Designing a small binder against a bacterial globin

A phenylalanine on one of the target's helices stands out at this site, with several side chains of the starting binder gathered around it. The target is a globin from Pseudomonadota, and the binder is a 63-residue miniprotein. All structures and binding effects here are computed, and none has been tested by experiment.

Target sequence: MSRDSLRALVHAFYADVRRDAALAPVFDAAIGAHWETHLERMVEFWCTMMLDTRSFSGSVFGTHMQLKGVEPVHFERWMSLWYRHTAAGFEATDRKQLREKAEMIGRSLFLGFFSTPAKFIADDDGRVVVERC

Starting binder: LKELAEKAKSMSKEELRELAIKILKEYFGIDVSEDPVFLFSFGSKYLYKIVVKLIELAEKRQQ

Modelled complex:
């Protein structure tokens, strides 16, 4: 796993987020014309998480809490896309870590939006649902 | 749990964070002890709100 592979993942994933009928309005309203900068920040974030580059600074939570109209279904769709984009191009150990870290972050964000603890459950097809605890 | 809700009013940010981590793990099976979003993003007022809500939910699960 490398910076180049994480960059490719982030760009392909967010291209699908931007085309998703439910997710696109939420992200476009917050990001507007700054998508290029946002993608660069997300690449650095994932490099920090996976490669310990320490190249990311900022508030993931604060940025996300500015999103309007966030509902539990958005977490399910976001995570399902992440599962789709991590299904190939990574060794099994790296794929597991990418998914586990995304779920860990997602649970903290979900708690922030809804004040309710939750877990993400993926089926064999990569479809993810939110289980409120 | 009831005593923790009262004590939370006087807890520091660090104490509130540690309490939230403990409740999430003990009552909900969720481990955020290594989650940078949880560890570094939540301010004192938000942590207090979360802790109070978590205590309420944990008490309901015991009933």
């Amino acid at each position: 796993m490398s910076r180049d592979s994480l960059r490719a993942l982030v760009h392909a994933f967010y291209a699908d987020v931007r085309r998703d009928a439910a997710l696109a309005p939420v992200f476009d309203a917050a990001i507007g014309a700054h998508w290029e900068t946002h993608l660069e920040r997300m690449v650095e974030f994932w490099c920090t998480m996976m490669l310990d580059t320490r190249s990311f600074s900022g508030s993931v939570f604060g940025t996300h809490m500015q999103l309007k109209g966030v509902e539990p279904v958005h977490f399910e769709r976001w995570m399902s896309l992440w599962y789709r984009h991590t299904a190939a191009g990574f060794e099994a150990t790296d794929r597991k870590q990418l998914r586990e870290k995304a779920e860990m972050i997602g649970r903290s964000l979900f708690l922030g939006f809804f004040s309710t603890p939750a877990k993400f459950i993926a089926d064999d097809d990569g479809r993810v649902v939110v289980e409120r605890c | 749990l009831k005593e923790l809700a009262e004590k939370a009013k006087s807890m520091s940010k660090e104490e509130l964070r540690e309490l939230a981590i403990k409740i999430l793990k003990e009552y909900f099976g969720i481990d955020v002890s290594e989650d940078p979003v949880f560890l570094f993003s939540f301010g004192s007022k938000y942590l207090y709100k979360i802790v109070v809500k978590l205590i309420e939910l944990a008490e309901k699960r015991q009933q």

That phenylalanine is the target's Phe61. The site also takes in a helical stretch from Met104 to Gly112, then Pro117 and the terminal Cys133. Each candidate adds mutations to the running best, which at first is the starting binder.

Candidate 1 is F28N + Y46Q. Binder Phe28 rests on target Pro117 and Cys133, and binder Tyr46 on target Phe61. In which direction does this pair push binding?

Prediction: Sharply upward. Asn28 keeps both contacts and adds a hydrogen bond to the Cys133 backbone, while Gln46 only grazes target Gly112. The new bond, which a phenyl ring cannot make, may explain the gain, though neither mutation is tried alone. Both are carried forward.

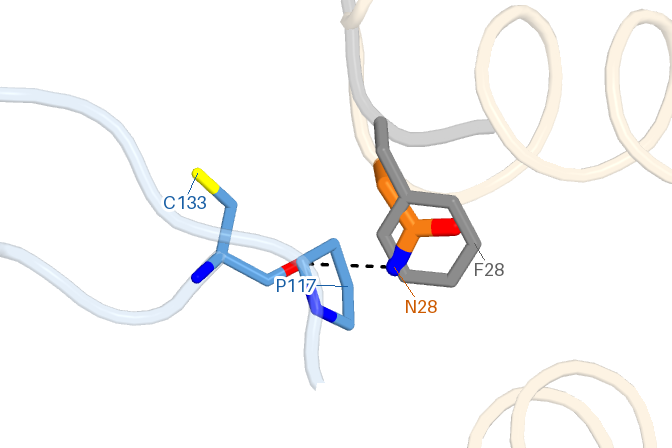
F28N beside target Pro117 and Cys133, with the old side chain gray, the new one orange and target residues blue. In every panel, a dashed line is a polar contact in that particular model; a bond that most other predictions lack is treated as absent in the text.

Candidate 2 is E34R + S41E + Q46M. Binder Glu34 has no lasting contact, Ser41 lies against target Phe61, and Gln46 grazes target Gly112. Do these mutations bring about stronger binding than that of the running best?

Prediction: Yes, stronger binding results. Glu41 lies along target Ser59, Val60 and Phe61, hydrogen bonding to the serine and to the backbone of the other two. A carboxylate suits the free backbone NH groups where a helix begins, which probably helps here. Met46 may contribute by covering target Phe61 and Gly112, while Arg34 just brushes target Met104. All three stay.

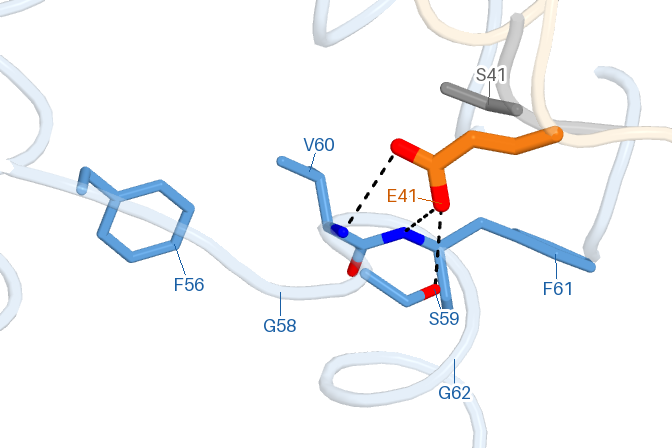
S41E beside target Ser59, Val60 and Phe61.

Candidate 3 is N28E + E41K + K53I. Binder Asn28 and Glu41 make the hydrogen bonds just described, and Lys53 leans on target Ser115. Would this variant outcompete the running best for the target?

Prediction: No, it would plausibly lose by far. The model cannot place it reliably, so its contacts are unknown. Lysine cannot accept hydrogen bonds as Glu41 does, a likely but unisolated cause. The running best stands.

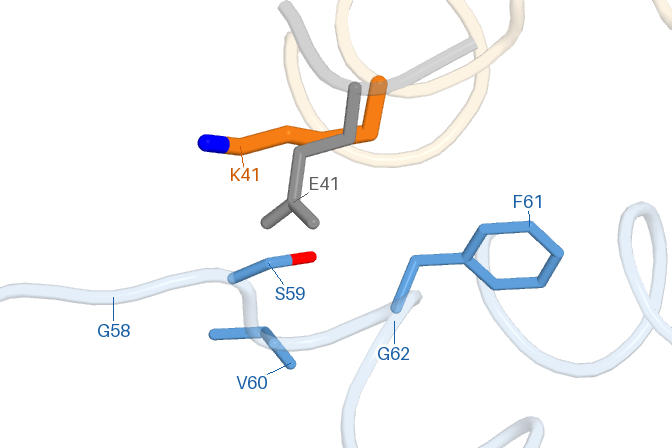
E41K overlaid on the earlier design's pose, near target Ser59, Val60 and Phe61.

Candidate 4 is V37A + F42A + K53L. Binder Val37 touches target Val60 and Ser108, Phe42 covers target Phe61 and Gly112, and Lys53 meets target Ser115. Does this variant bind more tightly or more loosely than the running best?

Prediction: Much more loosely, with no dependable binding arrangement. The alanines presumably leave gaps in the nonpolar middle of the interface. The mutations are dropped.

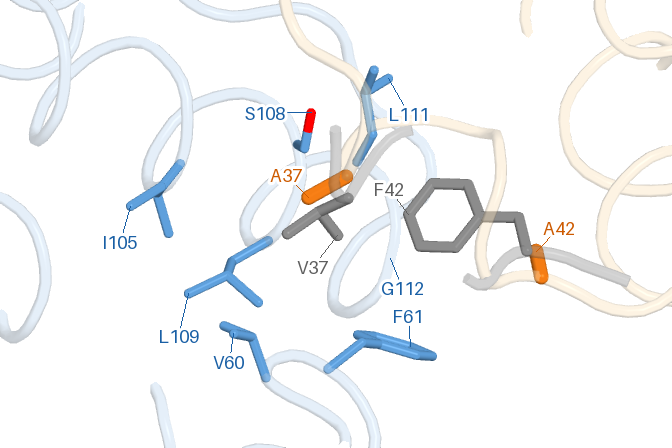
V37A and F42A overlaid on the earlier pose, near target Val60, Phe61, Ser108 and Gly112.

Candidate 5 is S10T + N28F + E41G. Binder Ser10 makes no regular contact, while Asn28 bonds to the target's Cys133 backbone and Glu41 to its Ser59 to Phe61 stretch. Does this set reduce how well the binder holds on?

Prediction: Yes, the hold is greatly reduced. Phe28 still meets target Pro117 and Cys133 but makes no hydrogen bond, Gly41 hardly reaches target Phe61, and Thr10 stays out of contact. Binder Asp31 also loses its backbone bond to target Arg107. Removing polar anchors at both ends of the site probably does the damage, and nothing is kept.

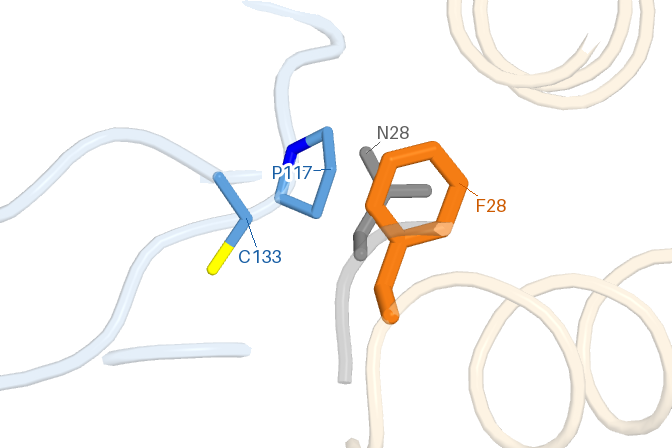
N28F beside target Pro117 and Cys133.

Candidate 6 is A20G + L39N + R61K. Binder Ala20 and Leu39 have no consistent target contact, and binder Arg61 hydrogen bonds to the target's Cys133 backbone. Which way do these mutations push binding?

Prediction: Upward. Lys61 makes the same bond, and Gly20 and Asn39 remain off the target, so the contacts do not explain the gain. This becomes the running best.

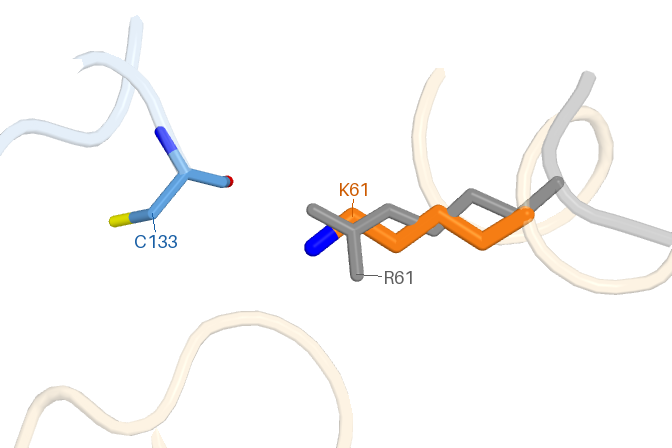
The binder's R61K beside target Cys133.

Candidate 7 is V32I + D35E + K49Y. Binder Val32 and Lys49 lightly touch target Arg107 and Ser115, respectively. Binder Asp35 rests on target Met104, forms a salt bridge with Arg107 and hydrogen bonds to Ser108. Does stronger binding follow?

Prediction: No, binding weakens greatly. Glu35 lies on target Met104, Ile105 and Ser108 and bonds to the Ile105 backbone, but the salt bridge is gone. Ile32 meets target Ser108, and Tyr49 has no stable contact. The backbones of binder Asp31 and Phe38 lose their bonds to target Arg107 and Ser108. The longer acid may fit this polar network poorly despite its unchanged charge. The set is discarded.

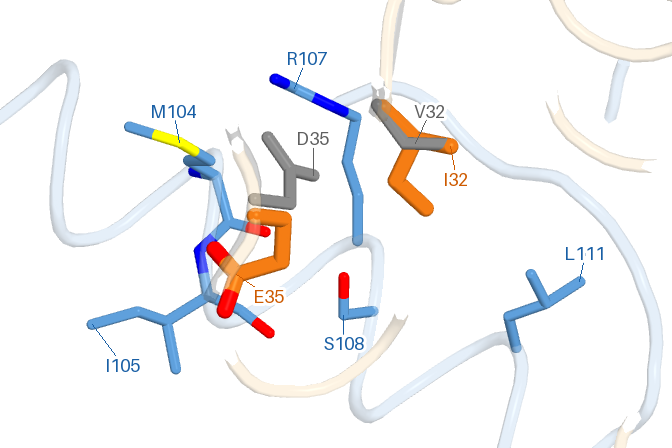
D35E and V32I beside target Met104, Ile105, Arg107 and Ser108.

Candidate 8 is V32Y + D35Y + F38H. Binder Val32 skims target Arg107, Asp35 engages target Met104, Arg107 and Ser108, and Phe38 sits on target Leu111 while its backbone bonds to Ser108. Would this variant outcompete the running best?

Prediction: No, it would plausibly fall far behind, and no trustworthy complex emerges. Tyr35 lacks the charge for a salt bridge, and histidine is a more polar partner for leucine, so either could be responsible. The running best is unchanged.

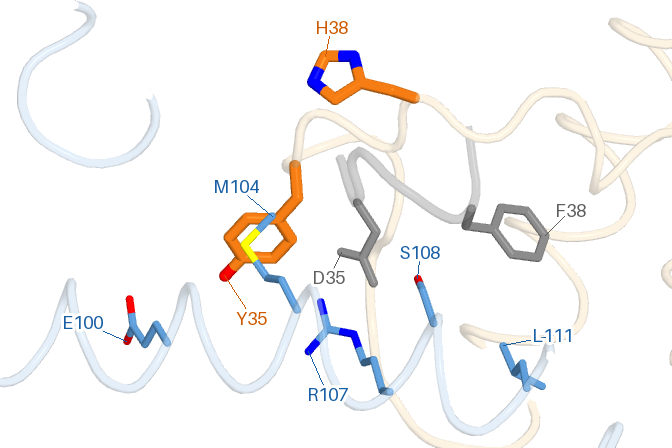
D35Y and F38H overlaid on the earlier pose, near target Met104, Arg107, Ser108 and Leu111.

Candidate 9 is E41N + F42Q. Binder Glu41 bonds to target Ser59, Val60 and Phe61, and Phe42 covers target Phe61 and Gly112. Is this variant's binding tighter or looser?

Prediction: Far looser, with its position on the target uncertain. Asparagine is shorter than glutamate and uncharged, and glutamine gives up the aromatic ring, so both polar and nonpolar contacts probably suffer. Neither is retained.

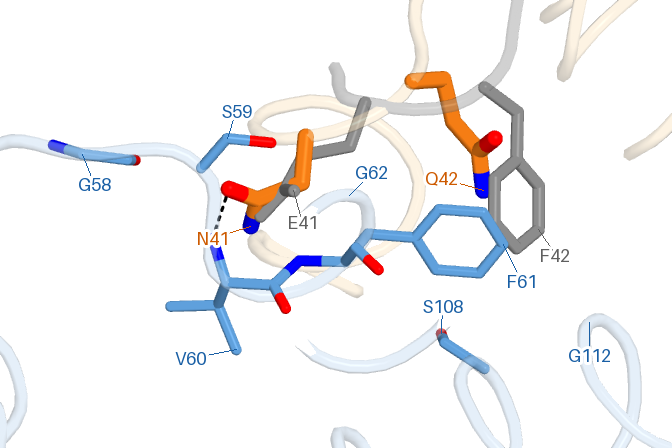
E41N and F42Q near target Ser59, Val60, Phe61 and Gly112.

Candidate 10 is E41M + F42T, replacing the same hydrogen-bonding glutamate and the same ring beside target Phe61. Does this pair reduce the binder's hold?

Prediction: Yes, severely. Met41 touches only target Val60, without hydrogen bonds. Thr42 still meets target Phe61, but both it and binder Met46 are out of contact with Gly112. Glutamate's length without its carboxylate may be insufficient, although the smaller residue at 42 could matter as much. The pair is set aside.

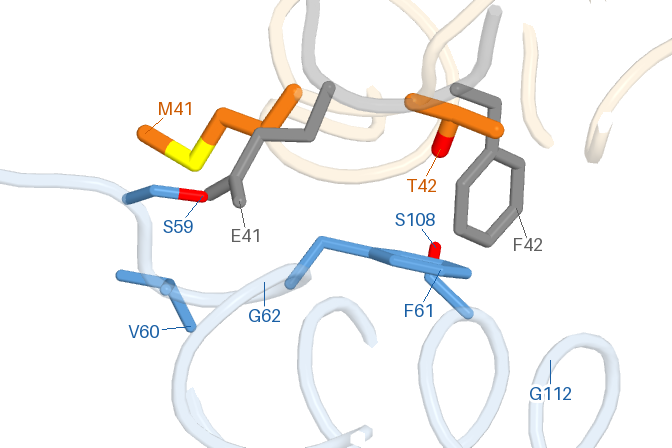
E41M and F42T beside target Val60, Phe61 and Gly112.

Candidate 11 is V37L + E41P + L57Y. Binder Val37 nestles against target Val60, Ile105 and Ser108, Glu41 bonds to target Ser59 through Phe61, and Leu57 rests on target Pro117. In which direction does binding move?

Prediction: Steeply downward. Leu37 trades target Ser108 for Leu109, Pro41 merely grazes target Phe61, and Tyr57 adds target Thr116. Binder Phe38 loses its bond to Ser108, and binder Phe42 and Met46 leave Gly112. The added bulk apparently cannot make up for these losses and the missing Glu41 bonds. None carries forward.

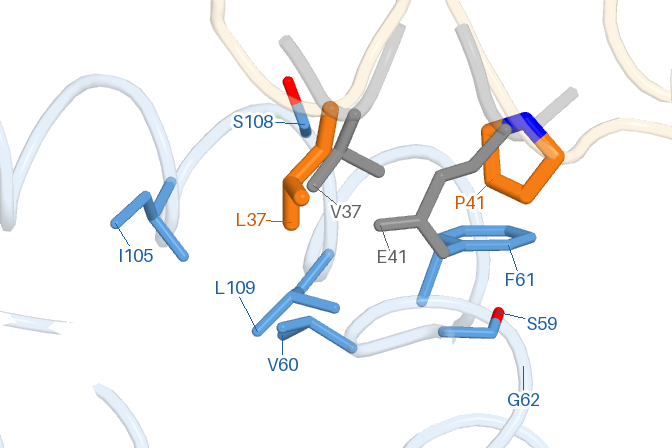
V37L and E41P beside target Val60, Phe61, Ile105 and Leu109.

Candidate 12 is P36M + I50M. Binder Pro36 sits on target Ile105, and Ile50 on target Leu111. Do the methionines bring about stronger binding?

Prediction: No, binding becomes much weaker. Met36 contacts target Met49 instead, Met50 stays on Leu111, and binder Phe42 shifts from target Gly112 to Ser108. These modest changes do not clearly explain the drop, though rigid proline may help shape the binder's short third helix. Both are dropped.

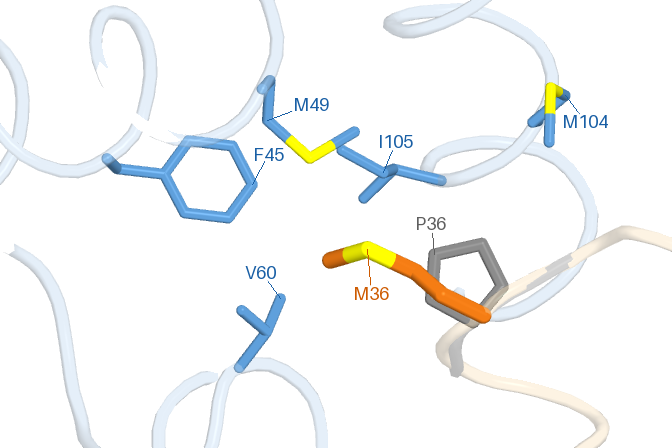
P36M beside target Met49 and Ile105.

Candidate 13 is E41G + M46Q + K49R. Binder Glu41 bonds to target Ser59 through Phe61, Met46 covers target Phe61 and Gly112, and Lys49 brushes target Ser115. Would this variant win the target from the running best?

Prediction: No, plausibly it would lose. Gly41 and Arg49 make no lasting contact, while Gln46 hydrogen bonds to the target's Gly112 backbone. That bond may partly offset the loss of Glu41, since the decline is milder than in candidate 5, which also has Gly41. The running best remains.

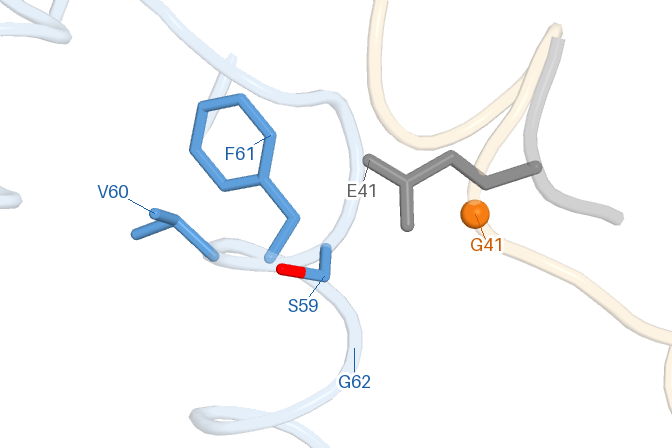
E41G near target Ser59, Val60 and Phe61.

Candidate 14 is I30M + P36A. Binder Ile30 lies against target Pro117, Ala118, Lys119 and Cys133, and Pro36 against target Ile105. Does this variant bind more tightly or more loosely?

Prediction: Much more loosely, and the model settles on no convincing placement. Two conformationally restricted residues give way to more flexible ones, which may unsettle this part of the binder. Neither is adopted.

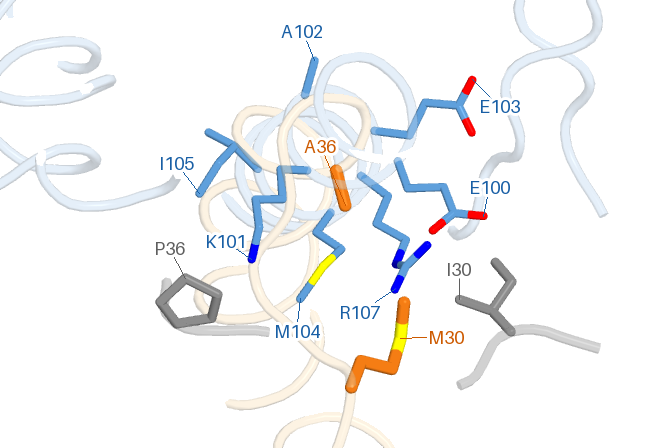
I30M and P36A overlaid on the earlier pose, near target Met104, Ile105 and Arg107.

Candidate 15 is E41L + F42N. Binder Glu41 supplies hydrogen bonds around target Phe61, and Phe42 spans that ring and target Gly112. Is the hold reduced?

Prediction: Yes, by a large margin. Leu41 touches target Phe61 without hydrogen bonding, Asn42 loses contact, and binder Asp31 and Phe38 lose their backbone bonds to the target. The site seems to prefer the polar group at 41 and the nonpolar one at 42. The pair is discarded.

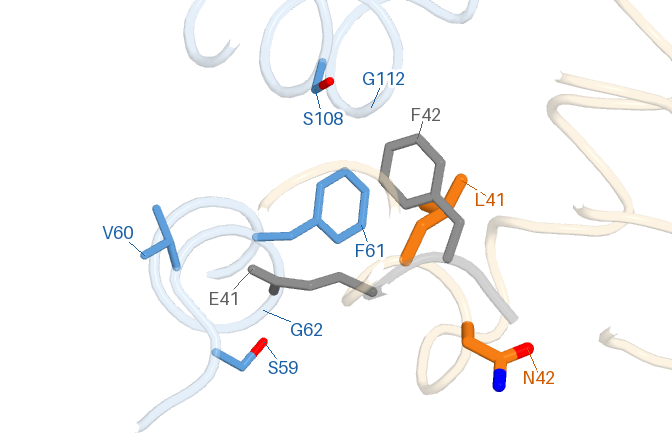
E41L and F42N near target Ser59, Phe61 and Gly112.

Candidate 16 is E41S + K49R + K61R. Binder Glu41 bonds to target Ser59 through Phe61, Lys49 skims target Ser115, and Lys61 bonds to the target's Cys133 backbone. Which way does this set push binding?

Prediction: Strongly downward. Ser41 only rests on target Phe61, Arg49 grazes target Gly112 and Ser115, and Arg61 keeps the Cys133 bond. Binder Asp35 loses its salt bridge, and Asp31 and Phe38 their backbone bonds. Serine is probably too short to stand in for glutamate. The running best stays.

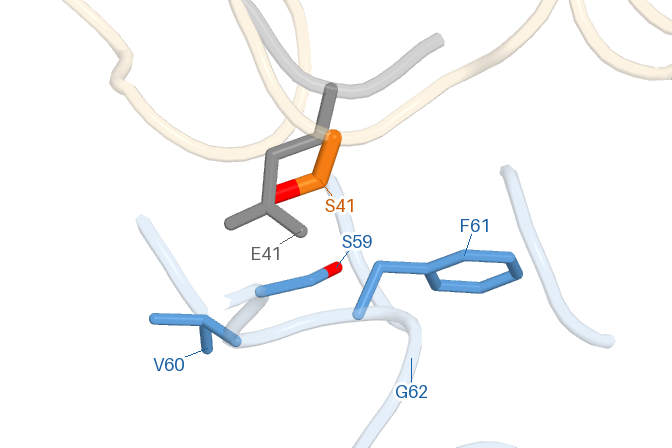
E41S beside target Ser59, Val60 and Phe61.

Candidate 17 is E41Y + K61I. Binder Glu41 and Lys61 hydrogen bond to the target, around Ser59 and at Cys133 respectively. Does stronger binding result?

Prediction: No, it weakens markedly. Tyr41 lies on target Ser59 and Phe61 without hydrogen bonds, Ile61 loses contact, and binder Phe38 no longer bonds to target Ser108. Aromatic packing appears a poor exchange for these polar links. Both mutations are left behind.

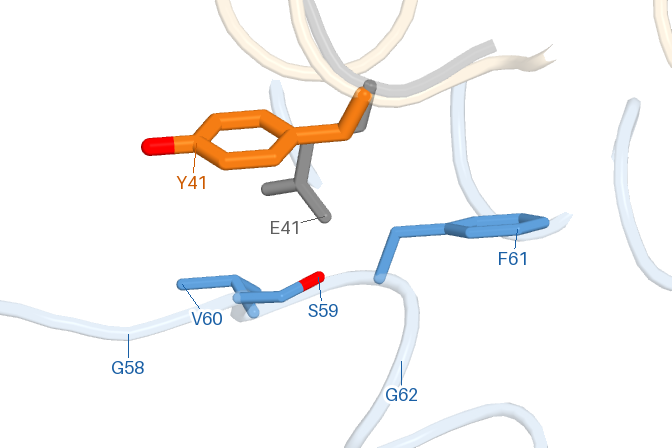
E41Y beside target Ser59 and Phe61.

Candidate 18 is D35R + F42W + I50N. Binder Asp35 pairs with target Arg107 and touches Met104 and Ser108, Phe42 covers target Phe61 and Gly112, and Ile50 meets target Leu111. Would this variant outcompete the running best?

Prediction: No, it would plausibly lose heavily, with no reliable bound structure. Arg35 may repel target Arg107, tryptophan may crowd its space, and asparagine offers Leu111 little nonpolar surface. None is kept.

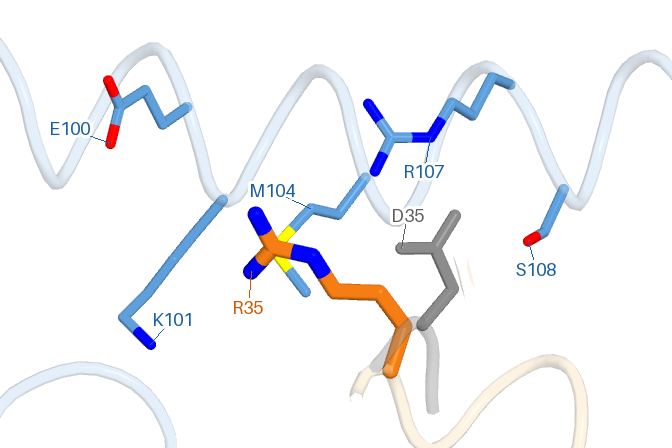
D35R overlaid on the earlier pose, near target Met104, Arg107 and Ser108.

The overall best is candidate 6, carrying A20G + F28N + E34R + L39N + S41E + Y46M + R61K relative to the start. It is predicted to bind far better than the starting binder, and its interface is modeled with confidence.

Final binder: LKELAEKAKSMSKEELRELGIKILKEYNGIDVSRDPVFNFEFGSKMLYKIVVKLIELAEKKQQ

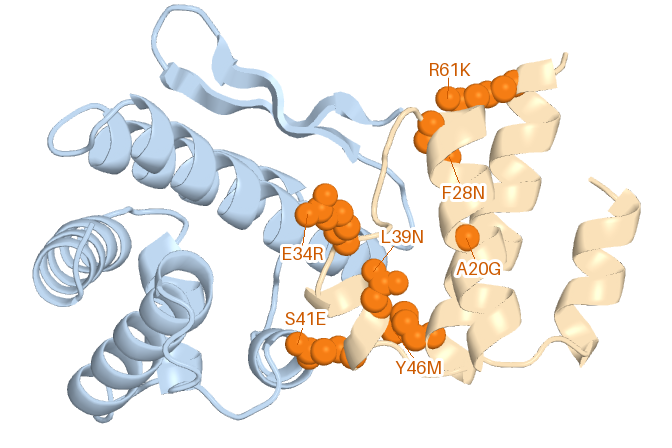
The whole final complex, with the target pale blue, the binder pale orange and side chains that differ from the start as orange spheres.

Because the mutations come in groups, any single position's role is an inference. The predictions favor a nonpolar center, with binder Val37 against target Val60 and Ile105, Phe42 and Met46 over target Phe61 and Gly112, and Phe38 and Ile50 on target Leu111. Binder Pro36 sits on target Ile105, while Ile30 and the leucines at 24, 54 and 57 surround target Pro117.

Around that packing, they favor well-placed polar groups: binder Glu41 at the start of the target's Phe61 helix, the short acid Asp35 by target Arg107 and Ser108, and Asn28 and Lys61 at the target's Cys133 backbone. They disfavor sets that replace Glu41, lengthen Asp35 or remove its charge, give up Pro36, or put small or polar residues in the nonpolar center. Even added contact tends to accompany weaker predicted binding when it comes at the cost of these hydrogen bonds.